The target is the Campylobacter copper chaperone PCu(A)C.

Target sequence: MKKILSLCVLSSFILANEITINDPYVRQTPPNSKTTAFFMEIKNNSDKDVKLIKAQSSLSDTTEIHDHIMENGKKMMVQIPQITIKAHSSAILQPGGMHIMVLNLNQNITQDTKANLTLYFDDNSTIKLENINSKSIKK

Starting binder sequence: DEEEKEKILRKKIVKTYKKVIKKYGKELGVSAKDKKRNKKILKFIKDFFFNGSEPMGKAVAIEALKDDDLLEAIIIWLIKQYVEAEQ

This is the structural model for those sequences.
């Protein structure tokens, strides 16, 4: 009796390789600040648009997804429900643009601060980022 | 009214910056005589409060307008941020 064992190769690599997070960091805070933000590049290597719909930070229970609009010649920060990352494209989260806002901080963010961040996408996937470094404000 | 508050804070920033550099400039590594660098640092400070690029700038500006000691602490912190970024 010869039985060829079919090797079940789990091909779950597609989910892990489709969204890449580059250069994540959290902004160091001035004295008495109750807010900060995460910045990063979110790269979508897949053939389908995906949407970042929620984030959760180790720094606070309250996070929001934000962008800026122009109103009367000035940039104004606004909450948005999601960030769409088009197929084969990147979304850049940067100062003055889209970002993940952290509210109700109970600690300063200093050079030594490490943070964790979980990103939730509309396809029910998640990405966990650990030990994210802080950065000072660039000139 | 928002425009008037901004004008007041801009004046306080300049005044407080000059006081900070006179008192702490040596410790902070900023010479009062380096007019070009002081102009750049002051622009960086104003951009933090008013440019809208940094997410906490508006909220911090509201609090700094009410509290001169807090404004001074924030300006010292911003000078350190600038000097660190030069490295």
């Amino acid at each position: 009796m010869k039985k060829i064992l079919s090797l079940c190769v789990l091909s779950s690599f597609i989910l892990a390789n489709e969204i890449t997070i580059n250069d994540p960091y959290v902004r160091q805070t001035p004295p008495n600040s109750k807010t900060t933000a995460f910045f990063m590049e979110i790269k979508n290597n897949s053939d389908k648009d995906v949407k970042l719909i929620k984030a959760q930070s180790s720094l606070s229970d309250t996070t929001e997804i934000h962008d800026h609009i122009m109103e009367n010649g000035k940039k104004m920060m606004v909450q948005i429900p999601q960030i769409t990352i088009k197929a084969h494209s990147s979304a850049i989260l940067q100062p003055g643009g889209m970002h993940i806002m952290v509210l109700n901080l109970n600690q300063n963010i200093t050079q030594d601060t490490k943070a964790n961040l979980t990103l939730y996408f509309d396809d029910n996937s998640t990405i966990k980022l650990e030990n994210i470094n802080s950065k000072s404000i660039k000139k | 009214d928002e425009e008037e508050k901004e004008k007041i804070l801009r004046k306080k920033i300049v005044k407080t910056y000059k006081k900070v550099i006179k008192k702490y400039g040596k410790e902070l590594g900023v010479s009062a005589k380096d007019k070009k660098r002081n102009k750049k640092i002051l622009k960086f400070i104003k951009d933090f409060f008013f440019n809208g690029s940094e997410p906490m700038g508006k909220a911090v500006a509201i609090e700094a307008l009410k509290d001169d000691d807090l404004l001074e602490a924030i300006i010292i912190w911003l000078i350190k941020q600038y000097v660190e970024a030069e490295q």

None of these binders was made or assayed; all structures and binding effects are predictions.

With V60->R, predicted binding weakens sharply. The binder's V60, in helix 3, rests against target P30 and S33, whereas the arginine variant cannot be placed reliably on the target. A long, charged side chain probably does not fit where the compact valine sits.

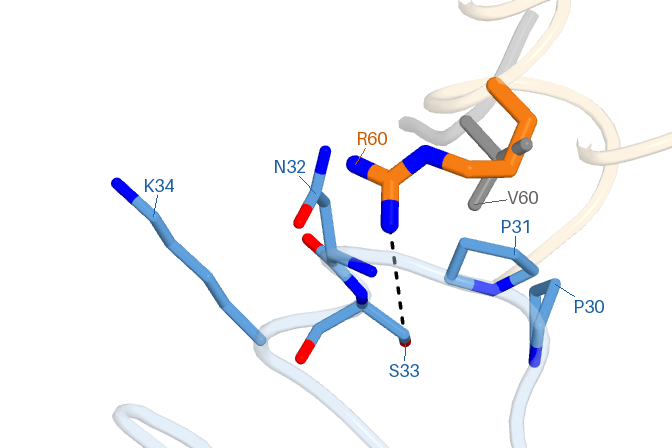
V60->R beside target P30 to K34, with the old side chain gray, the new one orange and target residues blue. In every panel, a dashed line is a polar contact in that particular model; only those that persist from model to model count as bonds in the text.

Assuming the binder acquires E54->R + Y82->F, the complex is expected to be much less stable. Loop residue E54 forms a salt bridge with target R27, and Y82 in helix 4 lies against target K139. No dependable binding mode emerges for the variant. Repulsion from R27 is the likelier cause, though the edits are not separated.

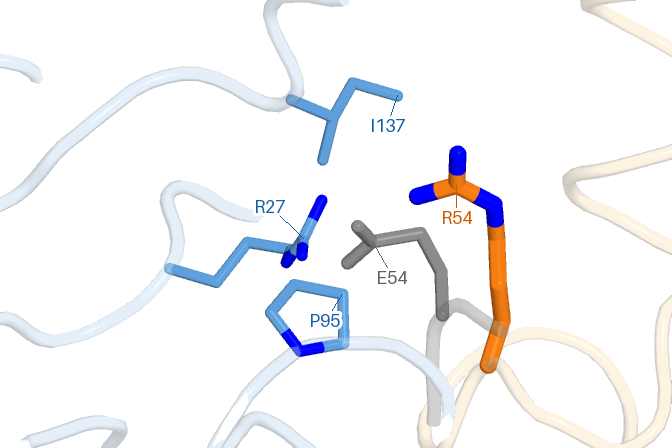
E54->R with target R27, P95 and I137.

Our model suggests that D69->K enhances recognition of the target, and this variant becomes the working design. Neither side chain at this helix 4 position makes a lasting target contact, so the contacts do not explain the gain.

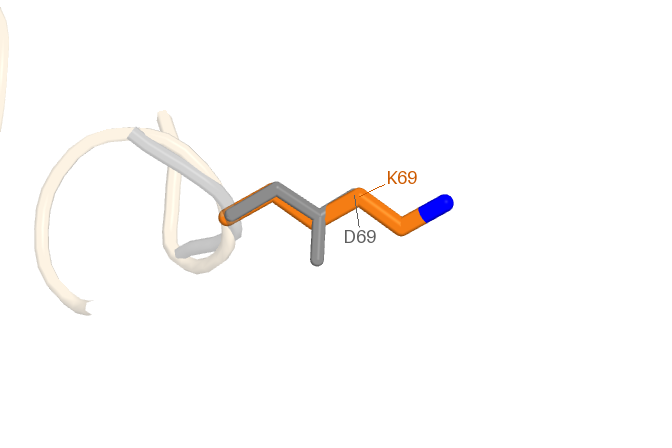
D69->K, with no target residue near enough to draw.

N51->Q + M56->L + K58->E leaves a weaker predicted binder. Positions 51 and 58 only graze the target before and after. In helix 3, leucine keeps methionine's contacts with target R27, P30 and T36 and adds T29. Elsewhere, however, binder F48 and E54 stop packing against target P30 and R27, respectively, and binder Q81 loses its hydrogen bond to target Q28, suggesting a shift in how the binder sits.

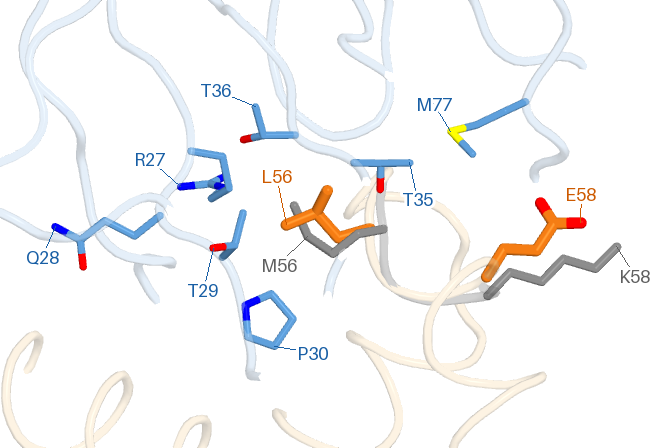
M56->L and K58->E with target R27 to P30, T35, T36 and M77.

With A59->E, predicted binding holds steady, and the edit is not kept. The helix 3 alanine has no persistent partner, while glutamate hydrogen-bonds to target S33, T35 and the K34 backbone. The cost of stripping water from a carboxylate may offset those bonds.

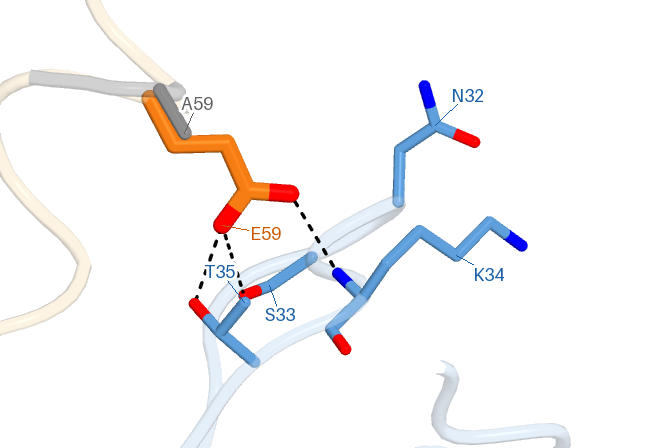
A59->E with target N32 to T35.

If the binder acquires L70->Q, the modelled complex is about as stable as before, so the working design stays. In helix 4, leucine packs against target P31 and N32; glutamine still touches N32 and hydrogen-bonds to it and to the P31 backbone. Binder M56 gains target T29 while binder F48 loses target P30, in what looks like an even trade.

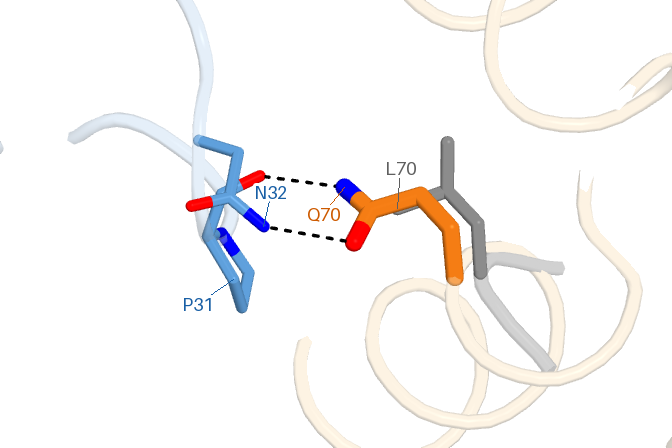
L70->Q with target P31 and N32.

The model suggests that S53->D + E54->P + P55->E hinders recognition. In this binder loop, D53 takes over the salt bridge to target R27 and P54 meets target H68, but the backbone hydrogen bonds to target G96 and H68 disappear, as does binder E6's salt bridge to target K74. Position 55 also loses target A37 and F39. Keeping an acid near R27 is apparently not enough.

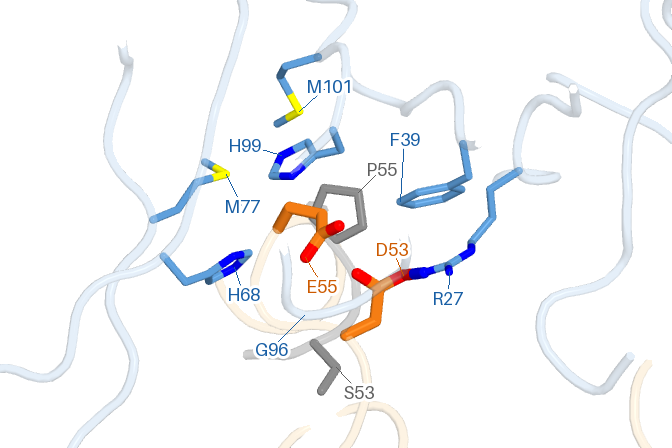
P55->E and S53->D with target residues including R27, F39, H99 and M101.

Y82->L leaves an about equally good binder by prediction, and is not carried forward. Leucine lies against target K139 as tyrosine does, so the aromatic ring seems dispensable, although binder Q81 loses its hydrogen bond to target Q28.

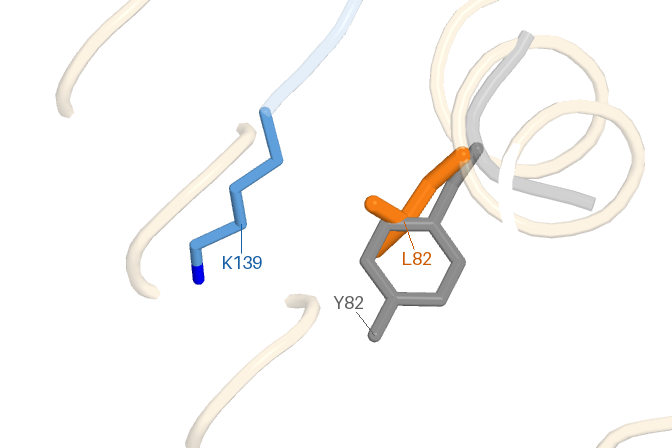
Y82->L with target K139.

With A59->E + L70->Q + A73->L, predicted binding improves, and all three edits enter the working design. E59 hydrogen-bonds and packs along target S33 to T35, Q70 bonds to target N32 and the P31 backbone, and binder M56 gains target T35. L73, like alanine, only brushes target P31. The first two edits, each neutral alone, may cooperate in holding this target loop, but leucine's share is not isolated.

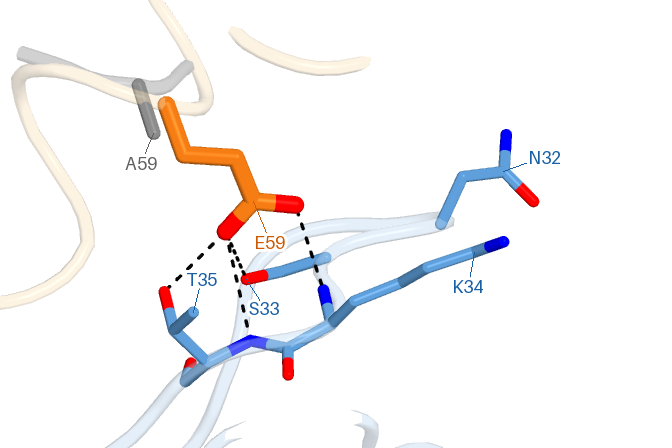
A59->E alongside target N32, S33, K34 and T35.

Assuming the binder acquires E6->R + E54->D + L73->T, the computed complex is far less stable. In helix 1, E6's salt bridge to target K74 gives way to neighboring positive charges. The shorter D54 still pairs with target R27 but no longer packs against it or I137, while T73 settles against target P31. Repulsion and lost packing plausibly both contribute.

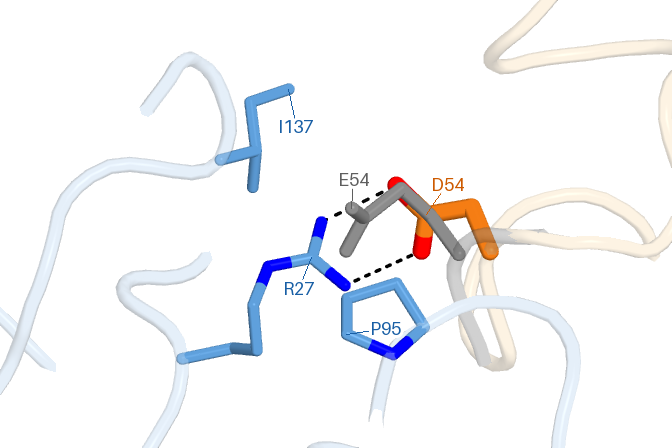
E54->D with target R27, P95 and I137.

Our model suggests that P55->N + Q81->N + E86->A greatly hinders recognition. Proline nestles against target T36, A37, F39 and M101; N55 meets only target M77, and the loop's backbone bond to target G96 is lost. In helix 4, N81 touches target I137 but seems too short for glutamine's hydrogen bonds to Q28 and the I137 backbone. Position 86 has no regular target partner either way.

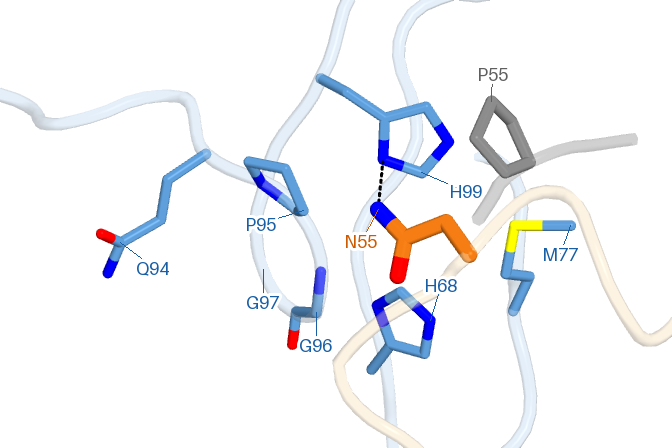
P55->N with target H68, M77, Q94 to G97 and H99.

N51->D + G57->A leaves a stronger predicted binder, which becomes the working design. Loop position 51 still only skims target K75, position 57 makes no sustained contact, and binder V60 regains packing against target P30. Aspartate may benefit from the nearby lysine's charge, and alanine may steady helix 3, but neither idea is tested alone.

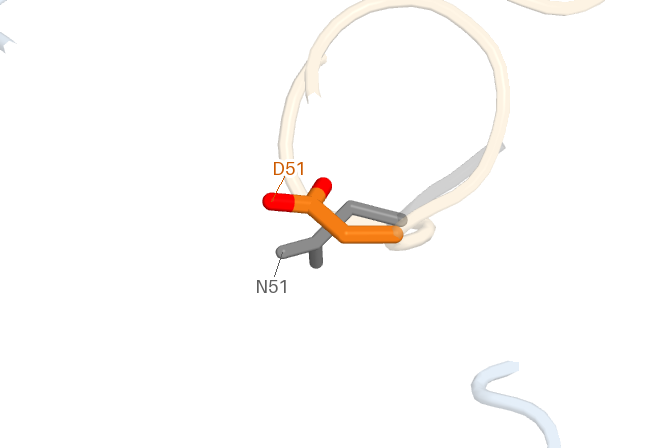
N51->D, with no target residue within drawing range.

With F48->N + E63->G + Q81->L, predicted binding falls steeply. N48 in helix 2 retains contact with target I137, and position 63 remains off the interface, though glycine may loosen helix 3. L81 touches I137 but cannot supply glutamine's hydrogen bonds, and nearby binder W77 loses its hold on target Q28 and the T29 backbone. The damage may well be shared among the edits.

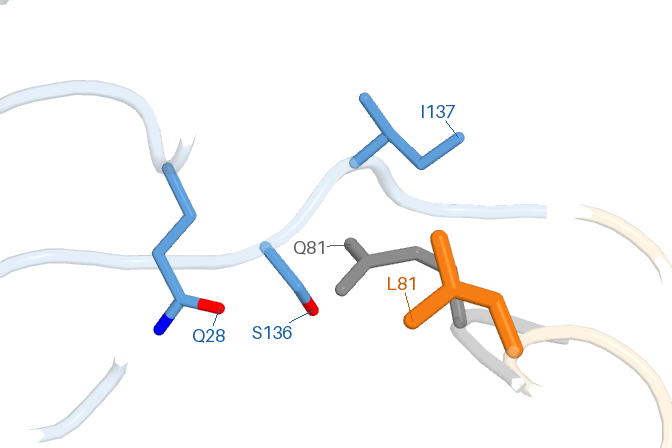
Q81->L with target Q28, S136 and I137.

Should the binder acquire F44->Y + P55->H + A85->V, the complex is predicted to be much less stable. Position 44 in helix 2 loses target I137 and K139, and position 85 in helix 4 draws back from K139. H55 reaches target R27 and T36 but gives up F39, and binder G52 loses its backbone bond to target H68. The larger side chains may disturb a close fit.

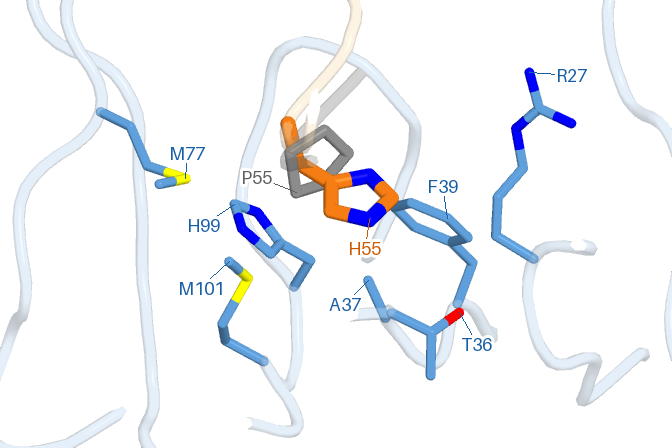
P55->H with target residues including R27, A37, F39, H99 and M101.

The model suggests that W77->H severely hinders recognition. From helix 4, tryptophan spans target Q28 to P31 and I137 and hydrogen-bonds to the T29 backbone. Histidine keeps only P30 and P31, and binder Q70 and Q81 also lose contacts. This single edit shows W77's importance, probably because indole combines a broad surface with a well-placed donor.

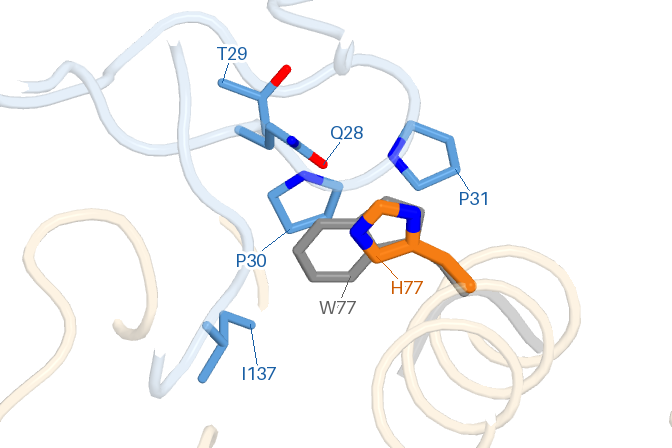
W77->H with target Q28 to P31 and I137.

L73->Y + Q81->M leaves the binder weaker in the prediction. Tyrosine sits against target P31 as leucine does, but M81 merely grazes target Q28, S136 and I137. Losing glutamine's hydrogen bonds is a likely cause, consistent with the other Q81 replacements, although each comes with other edits.

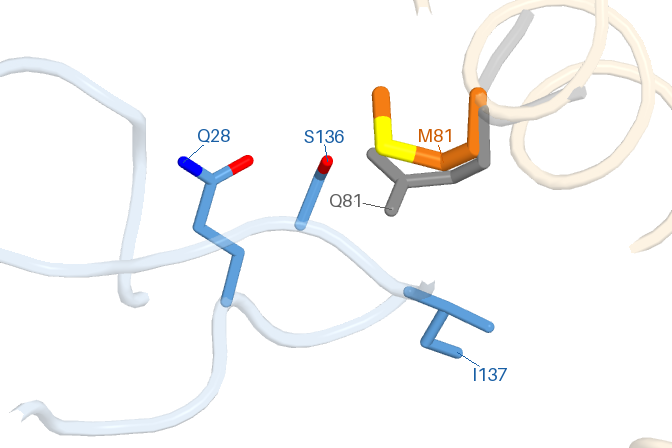
Q81->M with target Q28, S136 and I137.

The best design overall carries N51->D + G57->A + A59->E + D69->K + L70->Q + A73->L. It is predicted to bind far better than the starting binder, with a confidently modelled interface.

Final binder sequence: DEEEKEKILRKKIVKTYKKVIKKYGKELGVSAKDKKRNKKILKFIKDFFFDGSEPMAKEVAIEALKDDKQLELIIIWLIKQYVEAEQ

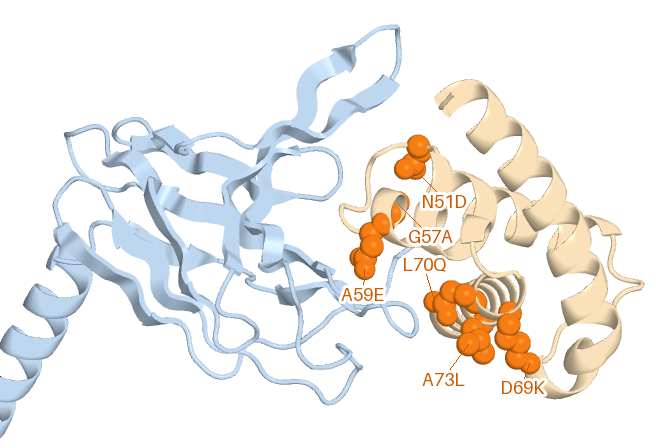
The final complex, with the target pale blue, the binder pale orange and side chains that differ from the start as orange spheres.

The predictions favor a binder that grips the target's R27 to T35 stretch and I137. Tryptophan at binder position 77 and a compact hydrophobic residue at 60 have the clearest support. Combined edits point to glutamine at 81 for hydrogen bonding, proline at 55 against target A37, F39 and M101, phenylalanines at 44 and 48 against target I137, and glutamates at 54 and 6 opposite target R27 and K74. Binder E59 and Q70 are favored together with L73, as are D51 with A57, and K69, while position 82 accepts tyrosine or leucine. The predictions argue against placing positive charges opposite target R27 or K74, putting arginine at binder position 60, shrinking W77, or reworking the binder's 52 to 55 loop at the expense of its backbone hydrogen bonds.